The target is an acyl carrier protein from Actinomycetes.

Target sequence: MPAQHRSHYLGDLVFTPGTPQPDSGESSDSAWLQAFREVLESADIDEDTNFFQAGGHSLLIPKLLSRYASLSGWRPPASLLFKFSSPRELEAESALLYERTAQQGSR

Starting minibinder sequence: SISDDLSEIAEFLDIVEELMANGEVHSVEDLNNLLDGWRNALRYVKSLIKHRDEVDPDNVDAAERILKKMGELRKPFMDWIDRQMALN

Backbone model:
Amino acid sequence: MPAQHRSHYLGDLVFTPGTPQPDSGESSDSAWLQAFREVLESADIDEDTNFFQAGGHSLLIPKLLSRYASLSGWRPPASLLFKFSSPRELEAESALLYERTAQQGSR
Amino acid sequence: SISDDLSEIAEFLDIVEELMANGEVHSVEDLNNLLDGWRNALRYVKSLIKHRDEVDPDNVDAAERILKKMGELRKPFMDWIDRQMALN
Repeated sequence: MPAQHRSHYLGDLVFTPGTPQPDSGESSDSAWLQAFREVLESADIDEDTNFFQAGGHSLLIPKLLSRYASLSGWRPPASLLFKFSSPRELEAESALLYERTAQQGSR
Repeated sequence: SISDDLSEIAEFLDIVEELMANGEVHSVEDLNNLLDGWRNALRYVKSLIKHRDEVDPDNVDAAERILKKMGELRKPFMDWIDRQMALN
């Protein structure tokens, strides 16, 4: 396929005067899953969805981390997204990283 | 909004610096994704500055600061990309 089969490489970040950005409501899903769905604007996002394969791109990483931090109260390093790419993986690994950081702070 | 978009681009540049200093990005797909993000960010800020008459001056100033930072980072970033690509 000569062109990109998804909008991944074209980027959705286009200057458009006067276009508002809506906020999403709270849900019972994990913080990573909710952040994925809001950033990717897709109902097909589940716990095993790979962010970059589902249309995510690197310019969306700041928005993803910001939304996760708003939901969870903690902002993990961006490098985590280059090791673990699904909400299930990120939930498990961010919880481990958070616990390790909290234990080190108490010493 | 334009202000939110510029904040995201500025934070993307912070992520690029973090990865260059400490990150391990070995996948060619991930490196190409970073390059695409860089090119899209550059296009956005250049377009915003080109159409400055339609944009709040504070946002033009922010876009110009971002463009200056991208100019300073371009060579180190491209060199880092090339080194990562050569390791794959």

Nothing here is measured: every structure and every effect on binding is a computed prediction.

## Design 1: I15F

In the binder's first helix, I15 rests against target I61, P62 and A78. Should we worry that I15F might harm binding?

Result: Yes, binding is predicted to worsen, and the start remains the running best. The model finds no reliable placement for the variant, perhaps because an aromatic ring is too bulky for this spot.

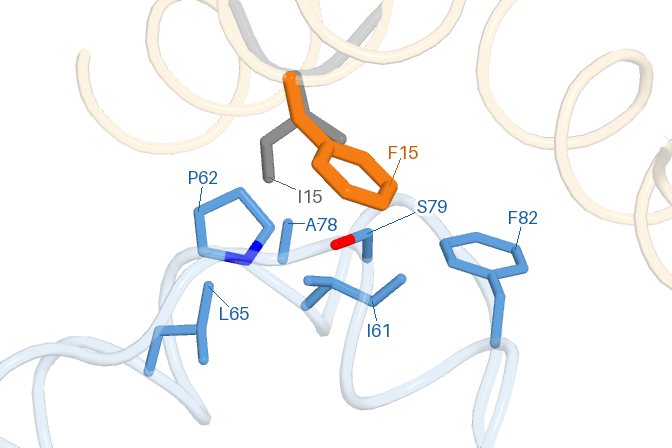
I15F laid onto the earlier pose near target I61, P62 and A78, with the old side chain gray, the new one orange and target residues blue. The close-ups each come from a single predicted structure, whose polar contacts are dashed; the text counts only contacts that most of the models share.

## Design 2: E8Q+L19F

On the same helix, E8 grazes target L59, P62 and K63, while L19 lies against target S79 and F82. Is E8Q+L19F a gain, a loss or neutral for binding?

Result: A predicted loss, so neither mutation is kept. The pose is too uncertain to show new contacts, and either change could be responsible.

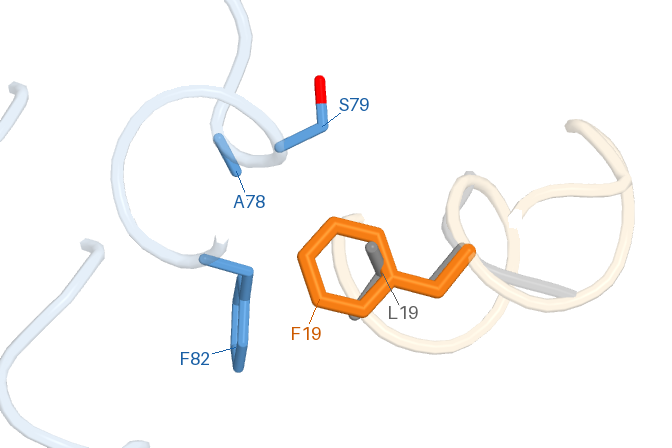
L19F laid onto the earlier pose beside target A78, S79 and F82.

## Design 3: E11D+F12Y

In the first helix, E11 contacts target P62 and forms a salt bridge with target R75, and F12 covers target S58 and L59. Does E11D+F12Y leave binding increased, decreased or unchanged?

Result: Decreased, by prediction, and the pair is dropped. No dependable pose emerges. A shorter acid may reach less well, or the added hydroxyl may suit a greasy contact poorly.

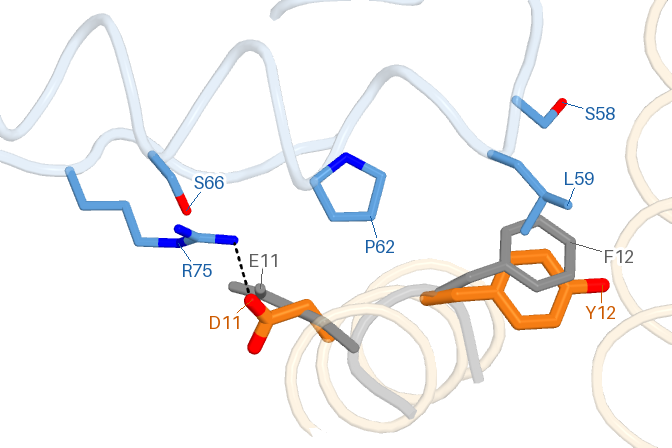
E11D+F12Y with target S58, L59, P62 and R75.

## Design 4: D36M+A41L

In the binder's second helix, D36 has no lasting target contact, while A41 meets target L59. Is D36M+A41L likely to gain or lose affinity?

Result: It is predicted to lose affinity, so the start stays. The binder's placement is uncertain, but leucine may crowd a space that suits alanine's single methyl group.

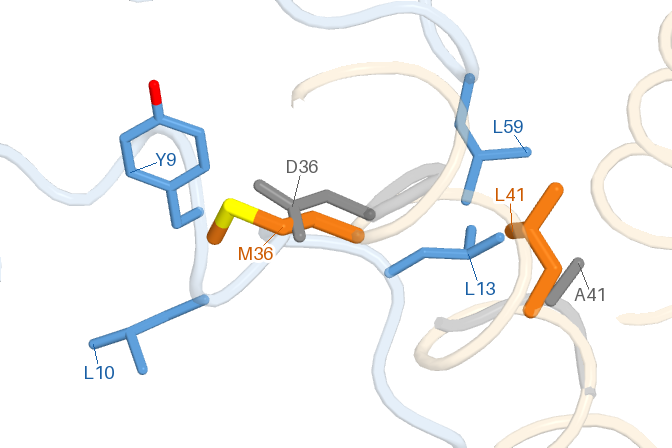
D36M+A41L laid onto the earlier pose near target Y9, L10, L13 and L59.

## Design 5: A41R

Binder A41, against target L59, now changes alone. What does A41R do to the strength of the complex?

Result: It weakens the modelled complex and is set aside. There is no trustworthy pose, but with leucine and arginine both appearing in poorer designs, limited room is a plausible reason.

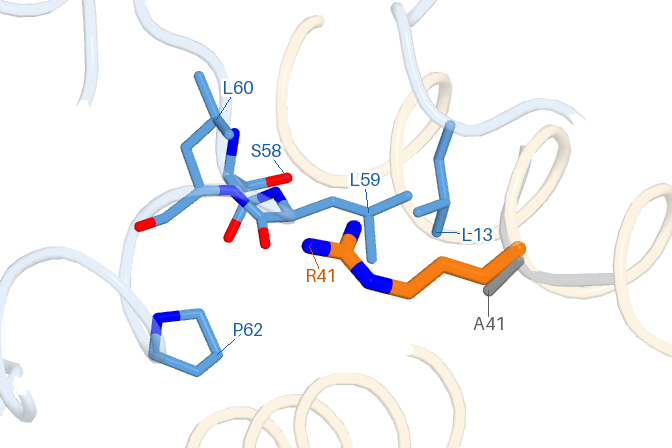
A41R laid onto the earlier pose near target L13, S58 and L59.

## Design 6: G23E+D53K

Binder G23 and D53 lie in loops, and neither keeps in touch with the target. Is there reason to fear that G23E+D53K hurts binding?

Result: Yes, binding is predicted to worsen, and both mutations are discarded. The pose is unresolved, and contacts do not explain the loss.

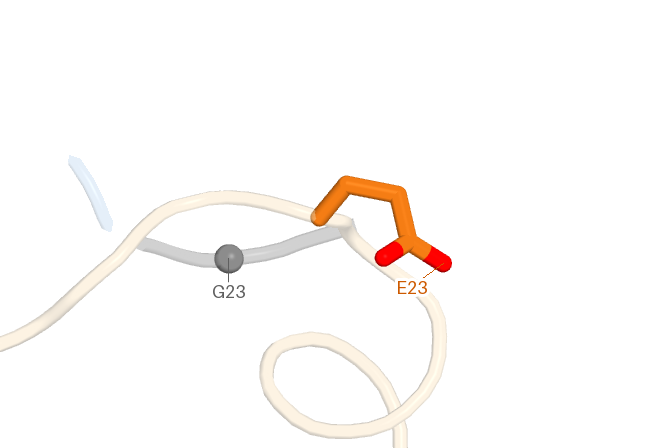
G23E laid onto the earlier pose, with no target residue close enough to draw.

## Design 7: E8R+G37A

Binder E8 brushes target L59, P62 and K63, and G37, in the second helix, just reaches target S58 and L59. Would you label E8R+G37A a gain, a loss or neutral?

Result: A loss in computed binding, with no settled pose, so the start is retained. Arginine might repel target K63, or the added methyl might obstruct a close approach.

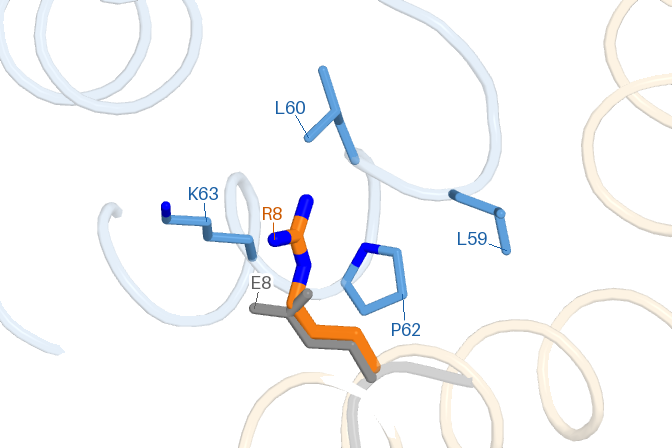
E8R laid onto the earlier pose near target L59, P62 and K63.

## Design 8: E18M

In the first helix, E18 makes only glancing contact with target P77, A78 and S79. With E18M, is binding increased, decreased or unchanged?

Result: Predicted binding is decreased, and E18 stays. The variant cannot be placed reliably. Losing the negative charge may matter, since target R75 lies in this region.

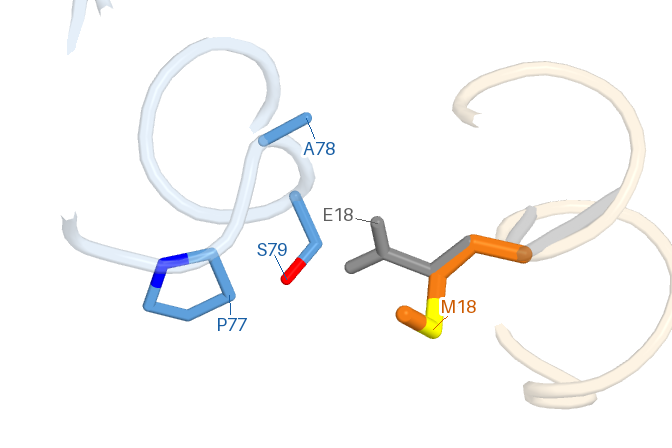
E18M laid onto the earlier pose beside target P77, A78 and S79.

## Design 9: E8L

Binder E8, which only skims target L59, P62 and K63, now changes alone. Should E8L gain or lose affinity?

Result: It is predicted to gain a great deal and becomes the running best. The binder shifts, and L8 settles against target K63. Lysine has a long hydrocarbon stem beneath its charged tip, and leucine probably packs along it better than glutamate does.

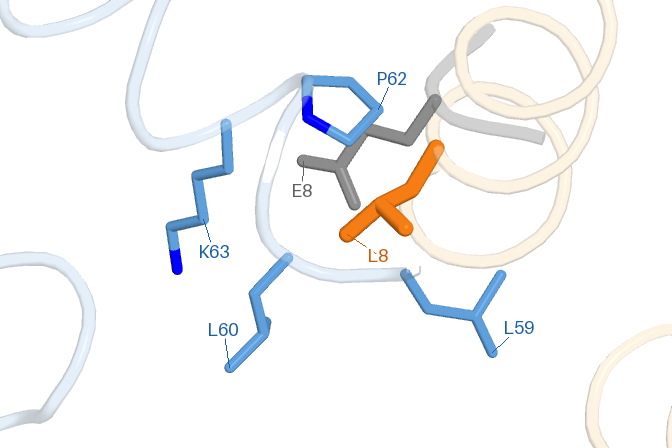
E8L with target L59, L60, P62 and K63.

## Design 10: E11G+N22E

With E8L in place, binder E11 still contacts target P62 but no longer pairs with target R75. N22, late in the first helix, has no steady partner. How does E11G+N22E affect the strength of the complex?

Result: It greatly strengthens the predicted complex, and both mutations join the running best. G11 hardly reaches target P62, and E22 has no steady partner either. The gains appear elsewhere as the pose moves: binder E18 forms a salt bridge with target R75, and binder E18 and L19 both meet target A78, although binder I15 leaves target P62.

Removing the side chain at position 11 may let the helix reseat, but neither mutation is tested alone.

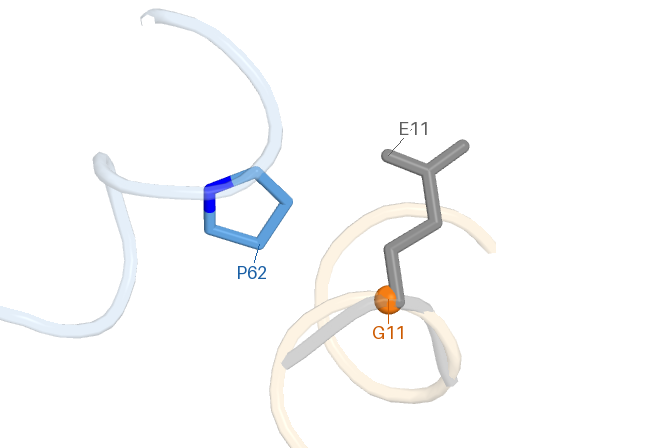
E11G beside target P62, with the old binder laid onto the new pose.

## Design 11: D30S+N33H

In the second helix, D30 leans on target F82, and N33 has a backbone hydrogen bond to target S58. Should we worry about binding with D30S+N33H?

Result: No, binding is predicted to improve, and this becomes the running best. S30 still touches target F82 and adds a hydrogen bond to its backbone. H33 keeps the bond to target S58 and lies against target F52.

The pose adjusts so that binder I15 meets target P62 and L65 and binder E22 hydrogen-bonds to target S79, while binder V25 leaves target F82. A small hydroxyl and a flat ring plausibly suit this aromatic patch, though the credit belongs to the pair.

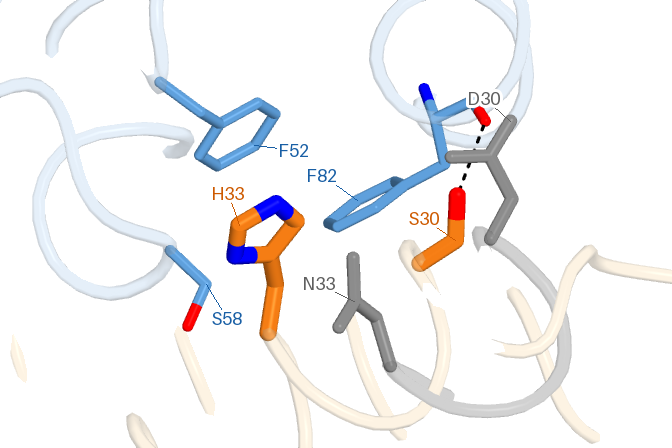
D30S+N33H with target F52, S58 and F82.

## Design 12: E24Y+S30F

Binder loop residue E24 forms a salt bridge with target K83, and binder S30 touches target F82 and bonds to its backbone. Does E24Y+S30F count as a gain, a loss or neutral?

Result: A predicted loss, and the running best stands. In a shifted pose, Y24 meets target S79, F30 contacts target F52, I61 and F82, and binder H26 also reaches that F82. However, the salt bridge and hydrogen bond vanish, binder I15 loses target P62 and L65, and binder L34 loses target F82. The new aromatic packing apparently fails to repay what it displaces.

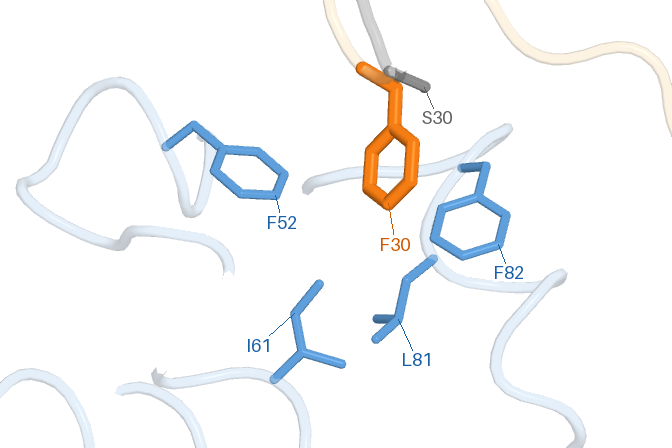
S30F with target F52, I61, L81 and F82.

## Design 13: D5N

Early in the first helix, D5 rests on target L10. Is binding increased, decreased or unchanged by D5N?

Result: Essentially unchanged in the prediction, so D5 stays. The pose moves, N5 has no lasting contact, and binder Y44 leaves target Y9. These contacts with the target's N-terminal loop seem to contribute little.

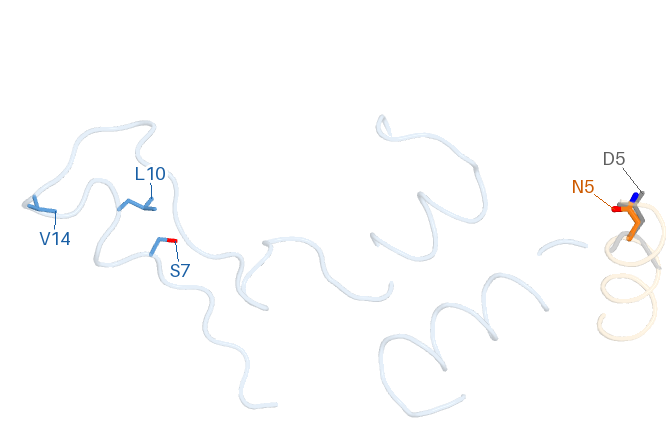
D5N with target S7, L10 and V14.

## Design 14: E22S+S47A

Binder E22 hydrogen-bonds to target S79, while S47, in the second helix, has no regular partner. Is affinity likely to rise or fall with E22S+S47A?

Result: Likely neither; predicted affinity holds, and the running best is kept. Neither new residue holds on to the target, and binder Y44 loses target Y9 as the pose shifts. Binder E24 takes over the bond to target S79, which may compensate.

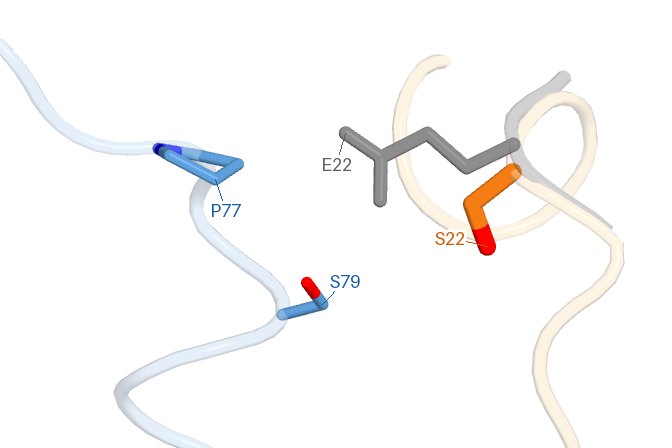
E22S with target P77 and S79.

## Design 15: I15V+R43E

Binder I15 now sits among target I61, P62, L65 and A78, while R43, in the second helix, makes no consistent contact. What does I15V+R43E do to the strength of the complex?

Result: Nothing notable is predicted, and the pair is not adopted. After a shift, V15 retains only target I61 and A78, and binder Y44 leaves target Y9. Position 15 seems to tolerate a smaller branched side chain more readily than the ring tried earlier.

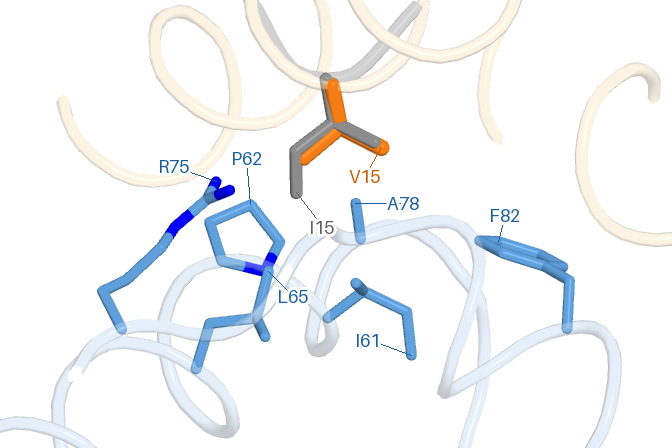
I15V with target I61, P62, L65 and A78.

## Design 16: F12E+R43H

Binder F12 lies over target S58 and L59, and binder R43 has no steady target partner. Should we be concerned that F12E+R43H could wreck binding?

Result: Yes, binding is predicted to worsen sharply, and the pair is rejected. No convincing pose remains. Putting a charge in place of a ring against target L59 is the likelier cause, although F12E is not tested alone.

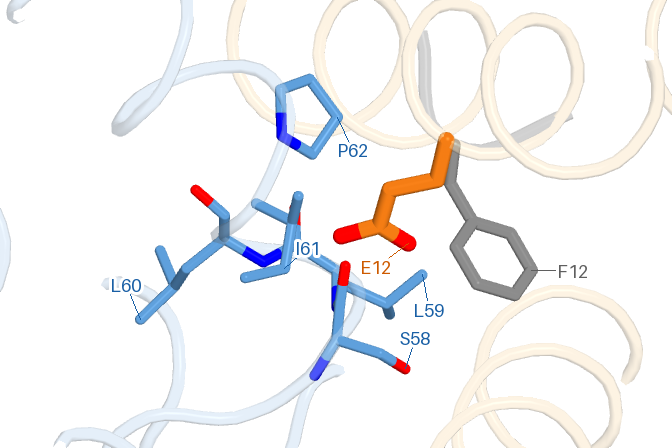
F12E laid onto the earlier pose near target S58, L59 and P62.

## Design 17: E18W

Binder E18 has a salt bridge with target R75 and a hydrogen bond to the backbone of target A78. Is E18W a gain, a loss or neutral?

Result: A large predicted loss, so E18 stays. W18 lies against target P77 and S79 but makes neither polar link, and binder I15 loses target L65. Together with E18M, this suggests that hydrophobic bulk cannot replace the carboxylate.

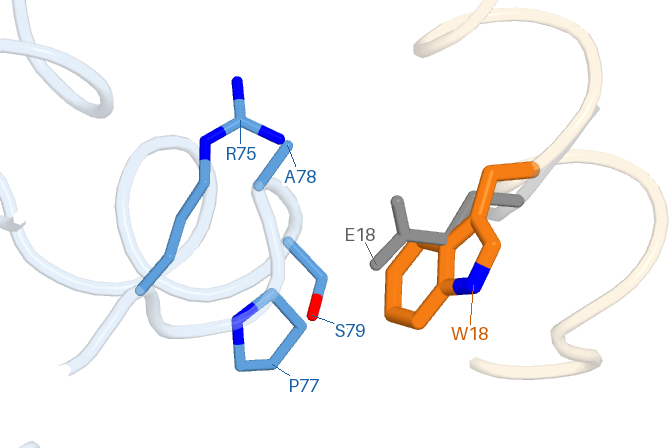
E18W with target R75, P77, A78 and S79.

## Design 18: L8M+N40M

Binder L8 rests against target K63, and N40, in the second helix, lightly brushes target Y9, L10 and L59. Does L8M+N40M increase binding, decrease it or leave it unchanged?

Result: Computed binding is about unchanged, and the running best stays. In a shifted pose, M8 meets target L59, M40 meets target H57 and L59, and binder Y44 leaves target Y9. The new nonpolar contacts may simply balance the lost ones.

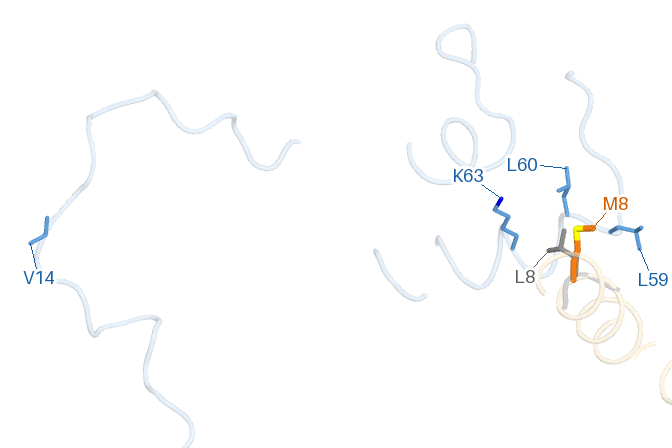
L8M with target V14, L59, L60 and K63.

## What the predictions favor

The best overall is design 11, which carries E8L+E11G+N22E+D30S+N33H. It is predicted to bind far better than the start, with a confidently modelled interface.

Final sequence: SISDDLSLIAGFLDIVEELMAEGEVHSVESLNHLLDGWRNALRYVKSLIKHRDEVDPDNVDAAERILKKMGELRKPFMDWIDRQMALN

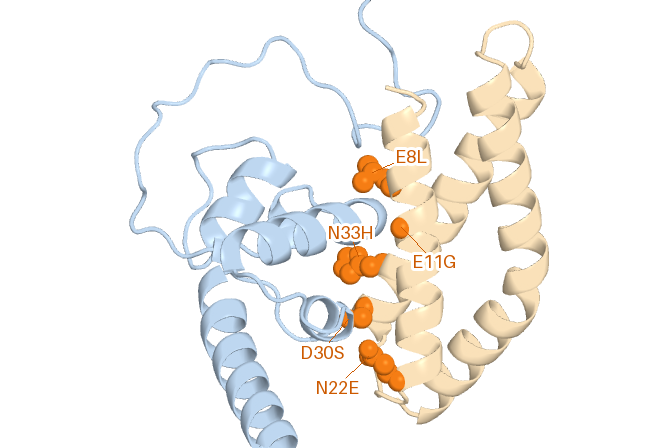
The whole final complex, with the target pale blue, the binder pale orange and side chains that differ from the start as orange spheres.

On the binder's first helix, the predictions favor a nonpolar face: leucine at 8 against target K63, phenylalanine at 12 over target S58 and L59, a branched aliphatic residue at 15 by target I61 and A78, and leucine at 19 by target F82. Beside these, they favor glutamate at 18, linked to target R75 and the backbone of target A78. Single mutations give the clearest evidence at binder positions 8, 15, 18 and 41.

Binder G11 with E22, and S30 with H33, are favored as pairs, the latter engaging target F82, F52 and S58. Binder E24 adds a salt bridge to target K83, and a small residue at binder position 41 suits target L59. Binder positions 5, 22, 40, 43 and 47 appear more forgiving.

The predictions argue against an aromatic ring at binder position 15, a hydrophobic residue at 18 and a large side chain at 41. Less certainly, since the evidence comes from paired mutations, they also discourage a charge at 12 and trading the polar links at 24 and 30 for aromatic bulk.